The target is a phage integrase central domain-containing protein from Campylobacter, possibly just one domain of it.

Target sequence: MSIKEARDKKNEIKILLKTNESIREKEECDTSFRKIAEQYFLQRNDITKRTLNESIKRMENHCYPIIGDIPISNLKRSDILNVLEKIKLQKN

Starting binder: DDDDDDREEARELVDILEILIDILKRALILILRRRREEEEDEEERRRERFDVIERLRDIIRWAKRFVREYRRDSS

A model of the two together, with the target as the first chain:
Amino acid sequence: MSIKEARDKKNEIKILLKTNESIREKEECDTSFRKIAEQYFLQRNDITKRTLNESIKRMENHCYPIIGDIPISNLKRSDILNVLEKIKLQKN
Amino acid sequence: DDDDDDREEARELVDILEILIDILKRALILILRRRREEEEDEEERRRERFDVIERLRDIIRWAKRFVREYRRDSS
Repeated sequence: MSIKEARDKKNEIKILLKTNESIREKEECDTSFRKIAEQYFLQRNDITKRTLNESIKRMENHCYPIIGDIPISNLKRSDILNVLEKIKLQKN
Repeated sequence: DDDDDDREEARELVDILEILIDILKRALILILRRRREEEEDEEERRRERFDVIERLRDIIRWAKRFVREYRRDSS
């Protein structure tokens, strides 16, 4: 193995390690709005089951179709506004 | 009556926004907890996480203002 080949191999390994760290960070921030919301509802022990189910139904009807699959790291104010605007249009 | 329909729409919007605020607060907490565990992170990764945290804080602040203003106008 030449000195150049050894240096190139070392650099390749370093890039792979850095890429794995970036992938892990992305996975933490790439959790979808739906996944976060499901965790939130699972931990709500302070309300009745009826209230919990009504809140989940509101998310299913109004929020998840528009923002449920958006990674939390990419969620923007405009996404929330789209949810609100759709609700207002449905009332008419 | 249009006033009754507007009041019902407003209640629905407030209810949905409050649920959204709670969910976004949970997302913020999860991101902040992981930030503490990664003391030797690359500066770029810290900057990206900080940007996400600040964006979520801004959305929550904006949504809370909307709820307060609506409740005041509905009183």

All structures here are computed, and every effect on binding is a prediction drawn from them, not a measurement.

Q: The first step replaces two binder residues, Leu13Phe/Glu38Tyr. Leu13 rests against the target's Leu84, Ile87 and Lys88, while Glu38 has no steady partner. What happens?

A: Predicted affinity holds level, so the starting binder remains the best design so far. Phe13 keeps the first two contacts and Tyr38 reaches the target's Glu25, to no net advantage.

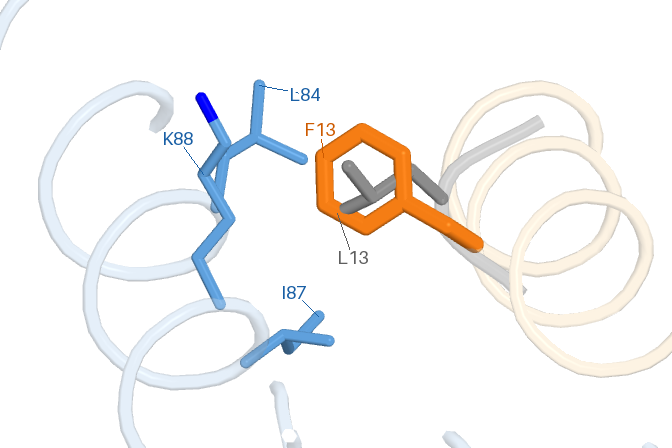
Leu13Phe beside the target's Leu84, Ile87 and Lys88, with old side chains gray, new ones orange and target residues blue. Here and below, any dashes link polar atoms that lie close in one sampled model; only those that persist from model to model count as bonds in the text.

Q: Glu12 hydrogen-bonds to the target's His62, and Leu17 touches its Leu84. How does Glu12Phe/Leu17Arg fare?

A: It is a predicted loss and is dropped. No reliable bound arrangement emerges, so any explanation is tentative, but a charge may sit badly against the target's oily Leu84.

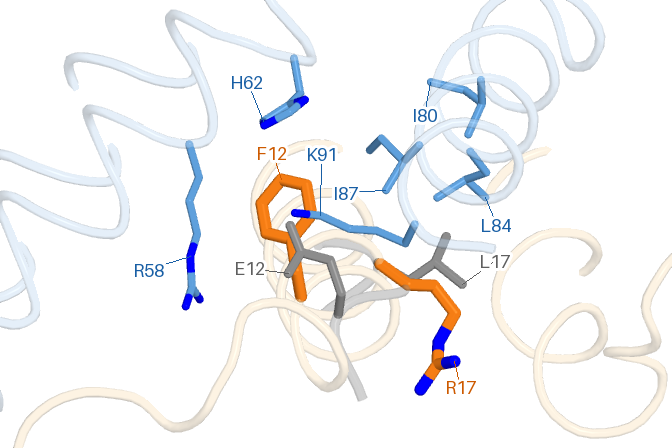
Glu12Phe/Leu17Arg near the target's His62 and Leu84.

Q: What about Ile23Phe/Arg45Lys? Ile23 nestles among the target's Phe33, Ile36, Ala37 and Tyr40, and Arg45 forms a salt bridge with its Glu25.

A: The pair is inferior by the score and is discarded, again without a trustworthy placement. Lysine preserves the charge, making the bulky ring the likelier cause.

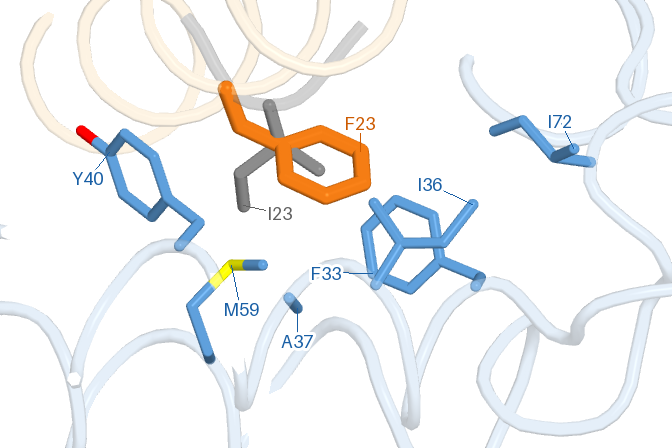
Ile23Phe among the target's Phe33, Ile36, Ala37 and Tyr40.

Q: Arg26 lies along the target's Ile36, Gln39 and Tyr40 and hydrogen-bonds to its Gln43. Trp62 covers the target's Arg77, Ile80 and Leu81. What does Arg26Phe/Trp62Met do?

A: Predicted affinity increases, and both replacements are carried forward. Phe26 lies against the target's Gln39, Tyr40 and Gln43, while Met62 keeps all of tryptophan's partners. A ring may suit the surface around that tyrosine, or flexible methionine may fit more easily, but their effects cannot be separated.

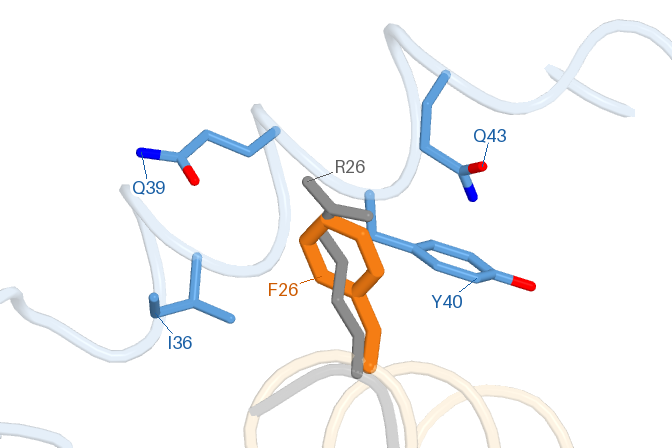
Arg26Phe with the target's Ile36, Gln39, Tyr40 and Gln43.

Q: Leu13 sits on the target's Leu84, Ile87 and Lys88, and Arg34 pairs with its Glu28. Does Leu13Tyr/Arg34Asn matter?

A: Hardly, by the score, and the best design so far stands. Tyr13 loses the target's Ile87 and Asn34 gives up the salt bridge, which suggests that bridge is dispensable.

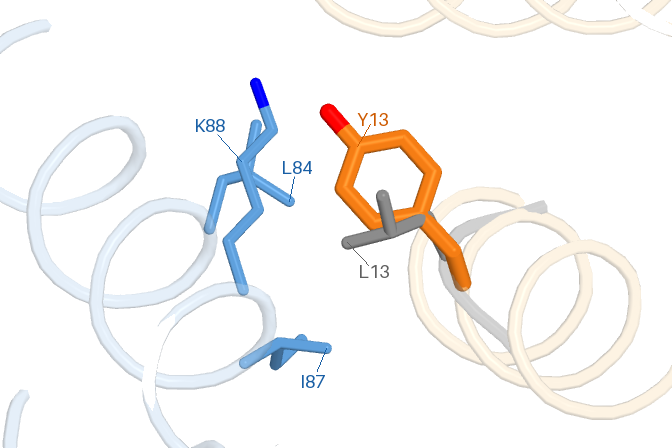
Leu13Tyr beside the target's Leu84, Ile87 and Lys88.

Q: Next comes Asp15Leu/Leu17Ala, where Asp15 has a salt bridge to the target's Arg58 and Leu17 meets its Leu84. What follows?

A: The prediction is essentially flat, and neither is kept. Both new side chains only graze the old partners, so neither contact appears essential.

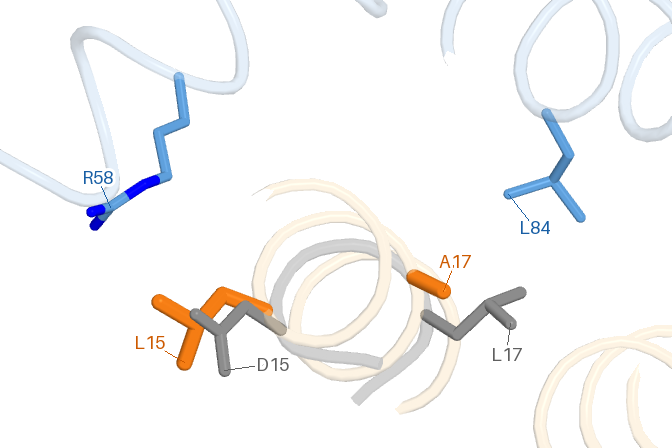
Asp15Leu/Leu17Ala with the target's Arg58 and Leu84.

Q: Both Leu13 and Leu17 lean on the target's Leu84. How does Leu13Phe/Leu17Asp compare?

A: Predicted affinity decreases, and the pair is rejected. The binder shifts, bringing Phe13 to the target's Arg58 and Asp17 into a salt bridge with its Lys91. Phe13 and Ala17 each appeared in neutral steps, whereas both charged residues at 17 accompanied losses, so charge beside this hydrophobic patch is the probable problem.

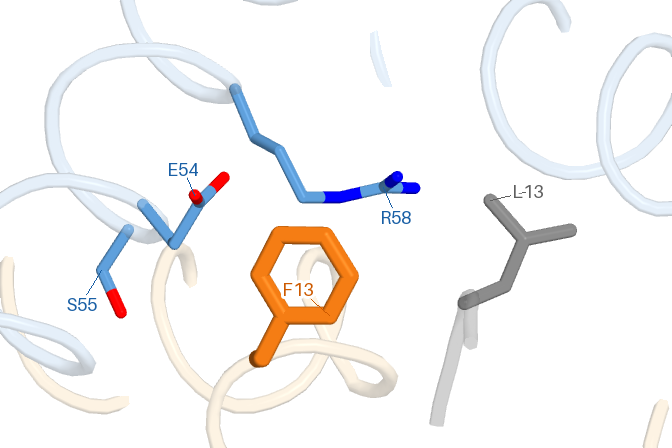
Leu13Phe near the target's Glu54, Ser55 and Arg58, with the old binder laid onto the new pose.

Q: Arg34 bridges to the target's Glu28, and Glu48 has no lasting contact. What comes of Arg34Lys/Glu48Asp?

A: There is no real predicted change, and nothing is adopted. Lys34 maintains the bridge and touches the target's Glu25, while Asp48 stays unengaged, as might be expected when charges are conserved.

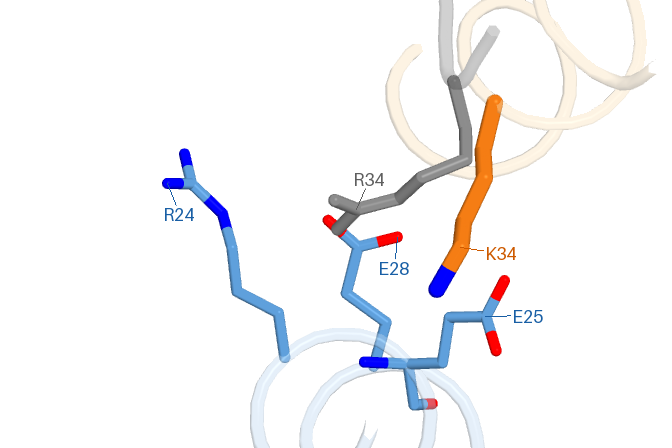
Arg34Lys with the target's Arg24, Glu25 and Glu28.

Q: Glu9 touches the target's Lys88, and Ile19 fits against its Ser55, Arg58 and Met59. What is the effect of Glu9Asp/Ile19His?

A: The result is a predicted loss, so both are left behind. Asp9 moves to the target's Lys91. His19 hydrogen-bonds to the target's Ser55 but leaves its Arg58 and Met59, probably a poor exchange for nonpolar packing.

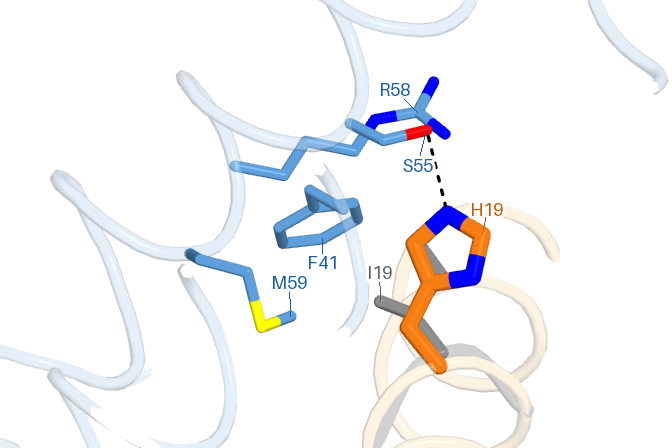
Ile19His among the target's Phe41, Ser55, Arg58 and Met59.

Q: Glu44 has no regular partner, while Arg55 hydrogen-bonds to the target's backbone at Ser73 and Leu75. Where does Glu44Arg/Arg55Gln land?

A: It roughly ties by the score and is not retained. Arg44 finds no partner either. Gln55 keeps the bond to the target's Ser73, which needs only a hydrogen-bond donor.

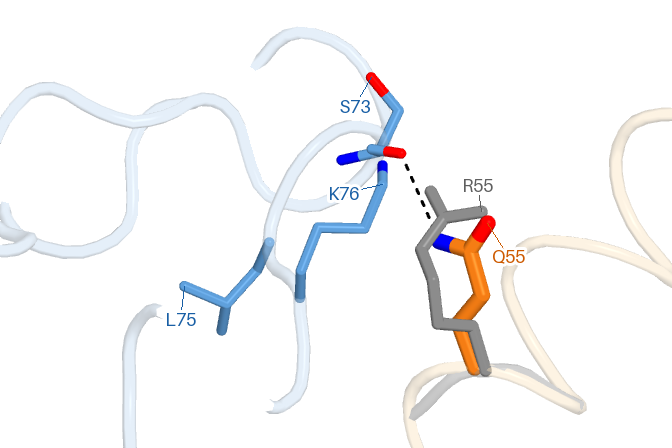
Arg55Gln near the target's Ser73, Leu75 and Lys76, with the old binder laid onto the new pose.

Q: And Glu12Lys/Asp58Ser? Glu12 hydrogen-bonds to the target's His62, and Asp58 forms a salt bridge with its Arg77.

A: Predicted affinity is about the same, leaving the best design so far in place. Lys12 still bonds to the target's His62 and also touches its Ile87, while Ser58 loses the bridge. Histidine can donate or accept hydrogen bonds, which may explain why either charge serves.

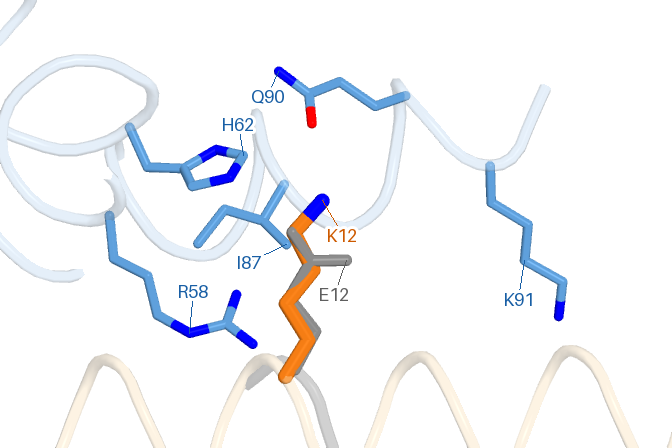
Glu12Lys near the target's His62 and Ile87.

Q: Asp22 touches the target's Tyr40, and Ile23 now contacts its Phe33, Ala37, Tyr40, Phe41 and Met59. How does Asp22Val/Ile23Phe do?

A: It proves inferior by the score and is set aside. Val22 stays on the tyrosine, but Phe23 trades the target's Tyr40, Phe41 and Met59 for its Ile36 and Ile72. Both steps containing Phe23 lose ground, suggesting the ring fits this pocket poorly.

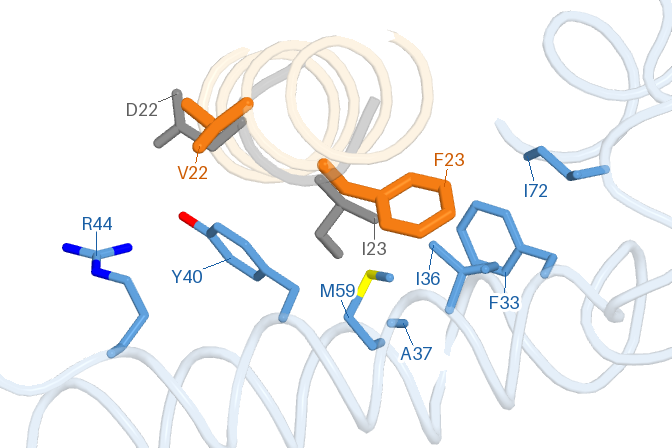
Asp22Val/Ile23Phe with the target's Phe33, Ile36, Tyr40, Met59 and Ile72.

Q: Leu24 brushes the target's Phe33 and Leu75, and Ile59 spans its Leu75, Lys76, Arg77 and Ile80. What does Leu24Val/Ile59Phe bring?

A: Neither a predicted gain nor a loss, so it goes no further. Val24 only skims the target's Leu75, and Phe59 keeps every partner except the target's Arg77. This patch seems to accept different hydrophobic shapes.

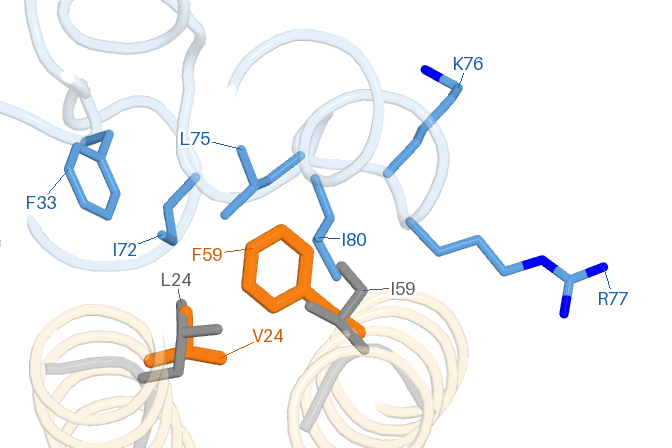
Leu24Val/Ile59Phe with the target's Phe33, Leu75, Lys76 and Ile80.

Q: Ala27 lightly touches the target's Ile36 and Ile72, and Tyr70 hydrogen-bonds to its Lys88. What happens with Ala27Gln/Tyr70Leu?

A: Predicted affinity decreases, and neither replacement stays. Gln27 presses against both isoleucines, while Leu70 loses steady contact. A polar group in an oily spot, the missing hydrogen bond, or both could be responsible.

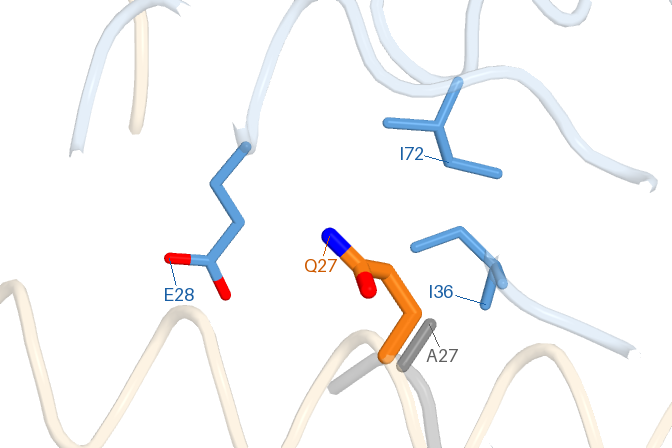
Ala27Gln with the target's Glu28, Ile36 and Ile72.

Q: Leu24 only grazes the target's Phe33 and Leu75, and Arg34 pairs with its Glu28. How does Leu24Phe/Arg34Lys turn out?

A: The score scarcely moves, and the pair is passed over. Phe24 settles against the target's Phe33, Ile72, Leu75 and Ile80, but Ile59 loses that same Ile80 and Lys34 forms no bridge this time. The added packing may simply offset those losses.

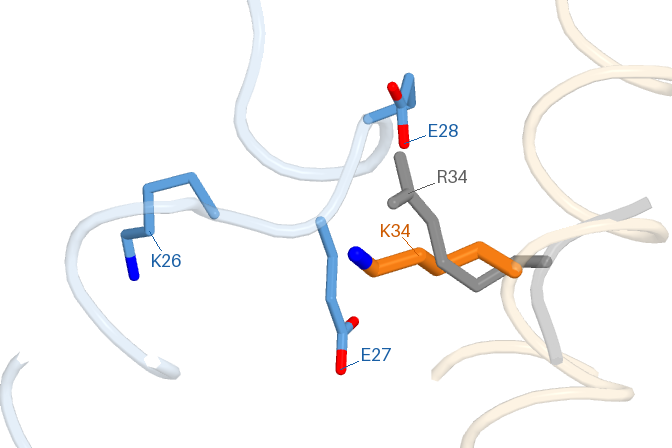
Arg34Lys near the target's Lys26, Glu27 and Glu28.

Q: Glu9 rests on the target's Lys88, and Glu42, in a loop, has no steady contact. What does Glu9Thr/Glu42Ser do?

A: It gives a large predicted gain and becomes the best design so far. Thr9 just brushes the target's Lys88 and Lys91, and Ser42 remains unengaged, so the contacts do not explain the gain. Shedding two negative charges from an acid-rich binder might help, but neither replacement is tested alone.

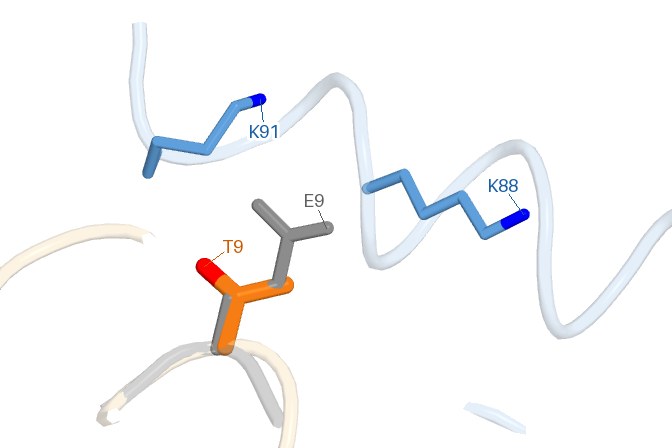
Glu9Thr near the target's Lys88 and Lys91.

Q: Asp5 has no steady partner, while Arg55 bonds to the backbone of the target's Ser73 and touches its Lys76. What about Asp5Ala/Arg55Gln?

A: Predicted affinity is largely unchanged, and neither is taken up. Ala5 makes no lasting contact, and Gln55 bonds to the target's backbone at Ser73 and Leu75, again apparently standing in for arginine.

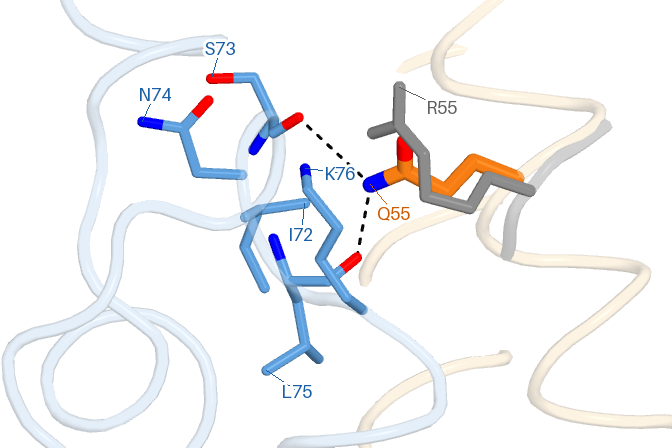
Arg55Gln with the target's Ser73, Leu75 and Lys76.

Q: Arg45 forms a salt bridge with the target's Glu25, and Val52 meets its Ser73. How does Arg45Gly/Val52Thr fare?

A: It draws level by the score and is not kept. Gly45 abandons the bridge, while Thr52, similar in shape to valine, keeps the target's Ser73 and adds its Cys29. This bridge also seems optional.

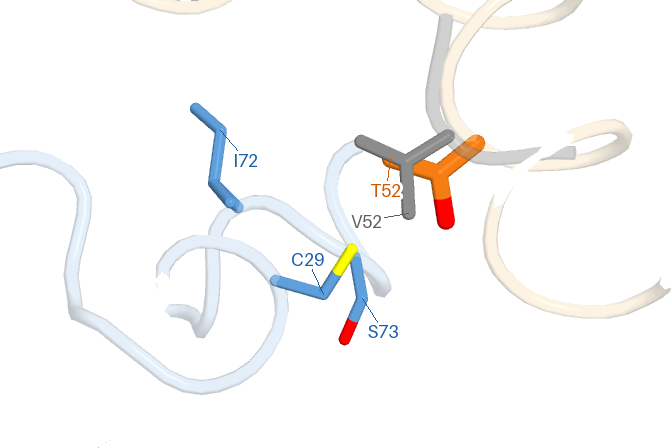
Val52Thr with the target's Cys29, Ile72 and Ser73.

The best design overall carries Glu9Thr/Arg26Phe/Glu42Ser/Trp62Met. It is far superior to the start by the score, and its interface is predicted with confidence.

Final binder: DDDDDDRETARELVDILEILIDILKFALILILRRRREEEEDSEERRRERFDVIERLRDIIRMAKRFVREYRRDSS

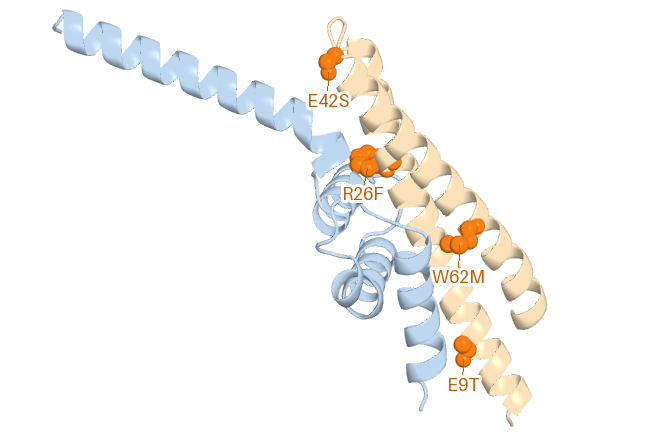
The final complex, with the target pale blue, the binder pale orange and side chains that differ from the start as orange spheres.

For this target, the predictions favor a hydrophobic face on the binder's first helix. Leu13, Ile16, Ile19, Leu20 and Ile23 cover the target's Phe33, Tyr40, Met59, Ile87 and their neighbors, with branched aliphatic side chains looking best at 19 and 23. On the second helix, Leu56, Ile59 and Phe66 extend the packing across the target's Ile72, Leu75, Ile80 and Leu81. Phe26 with Met62 is favored as a pair, as is Thr9 with Ser42.

Binder positions 12 and 55 accept different hydrogen-bonding side chains, while the salt bridges from 15, 34, 45 and 58 appear expendable. The predictions argue against charge at 17, histidine at 19, phenylalanine at 23, and Gln27 combined with Leu70, although each of these was tested only alongside another replacement.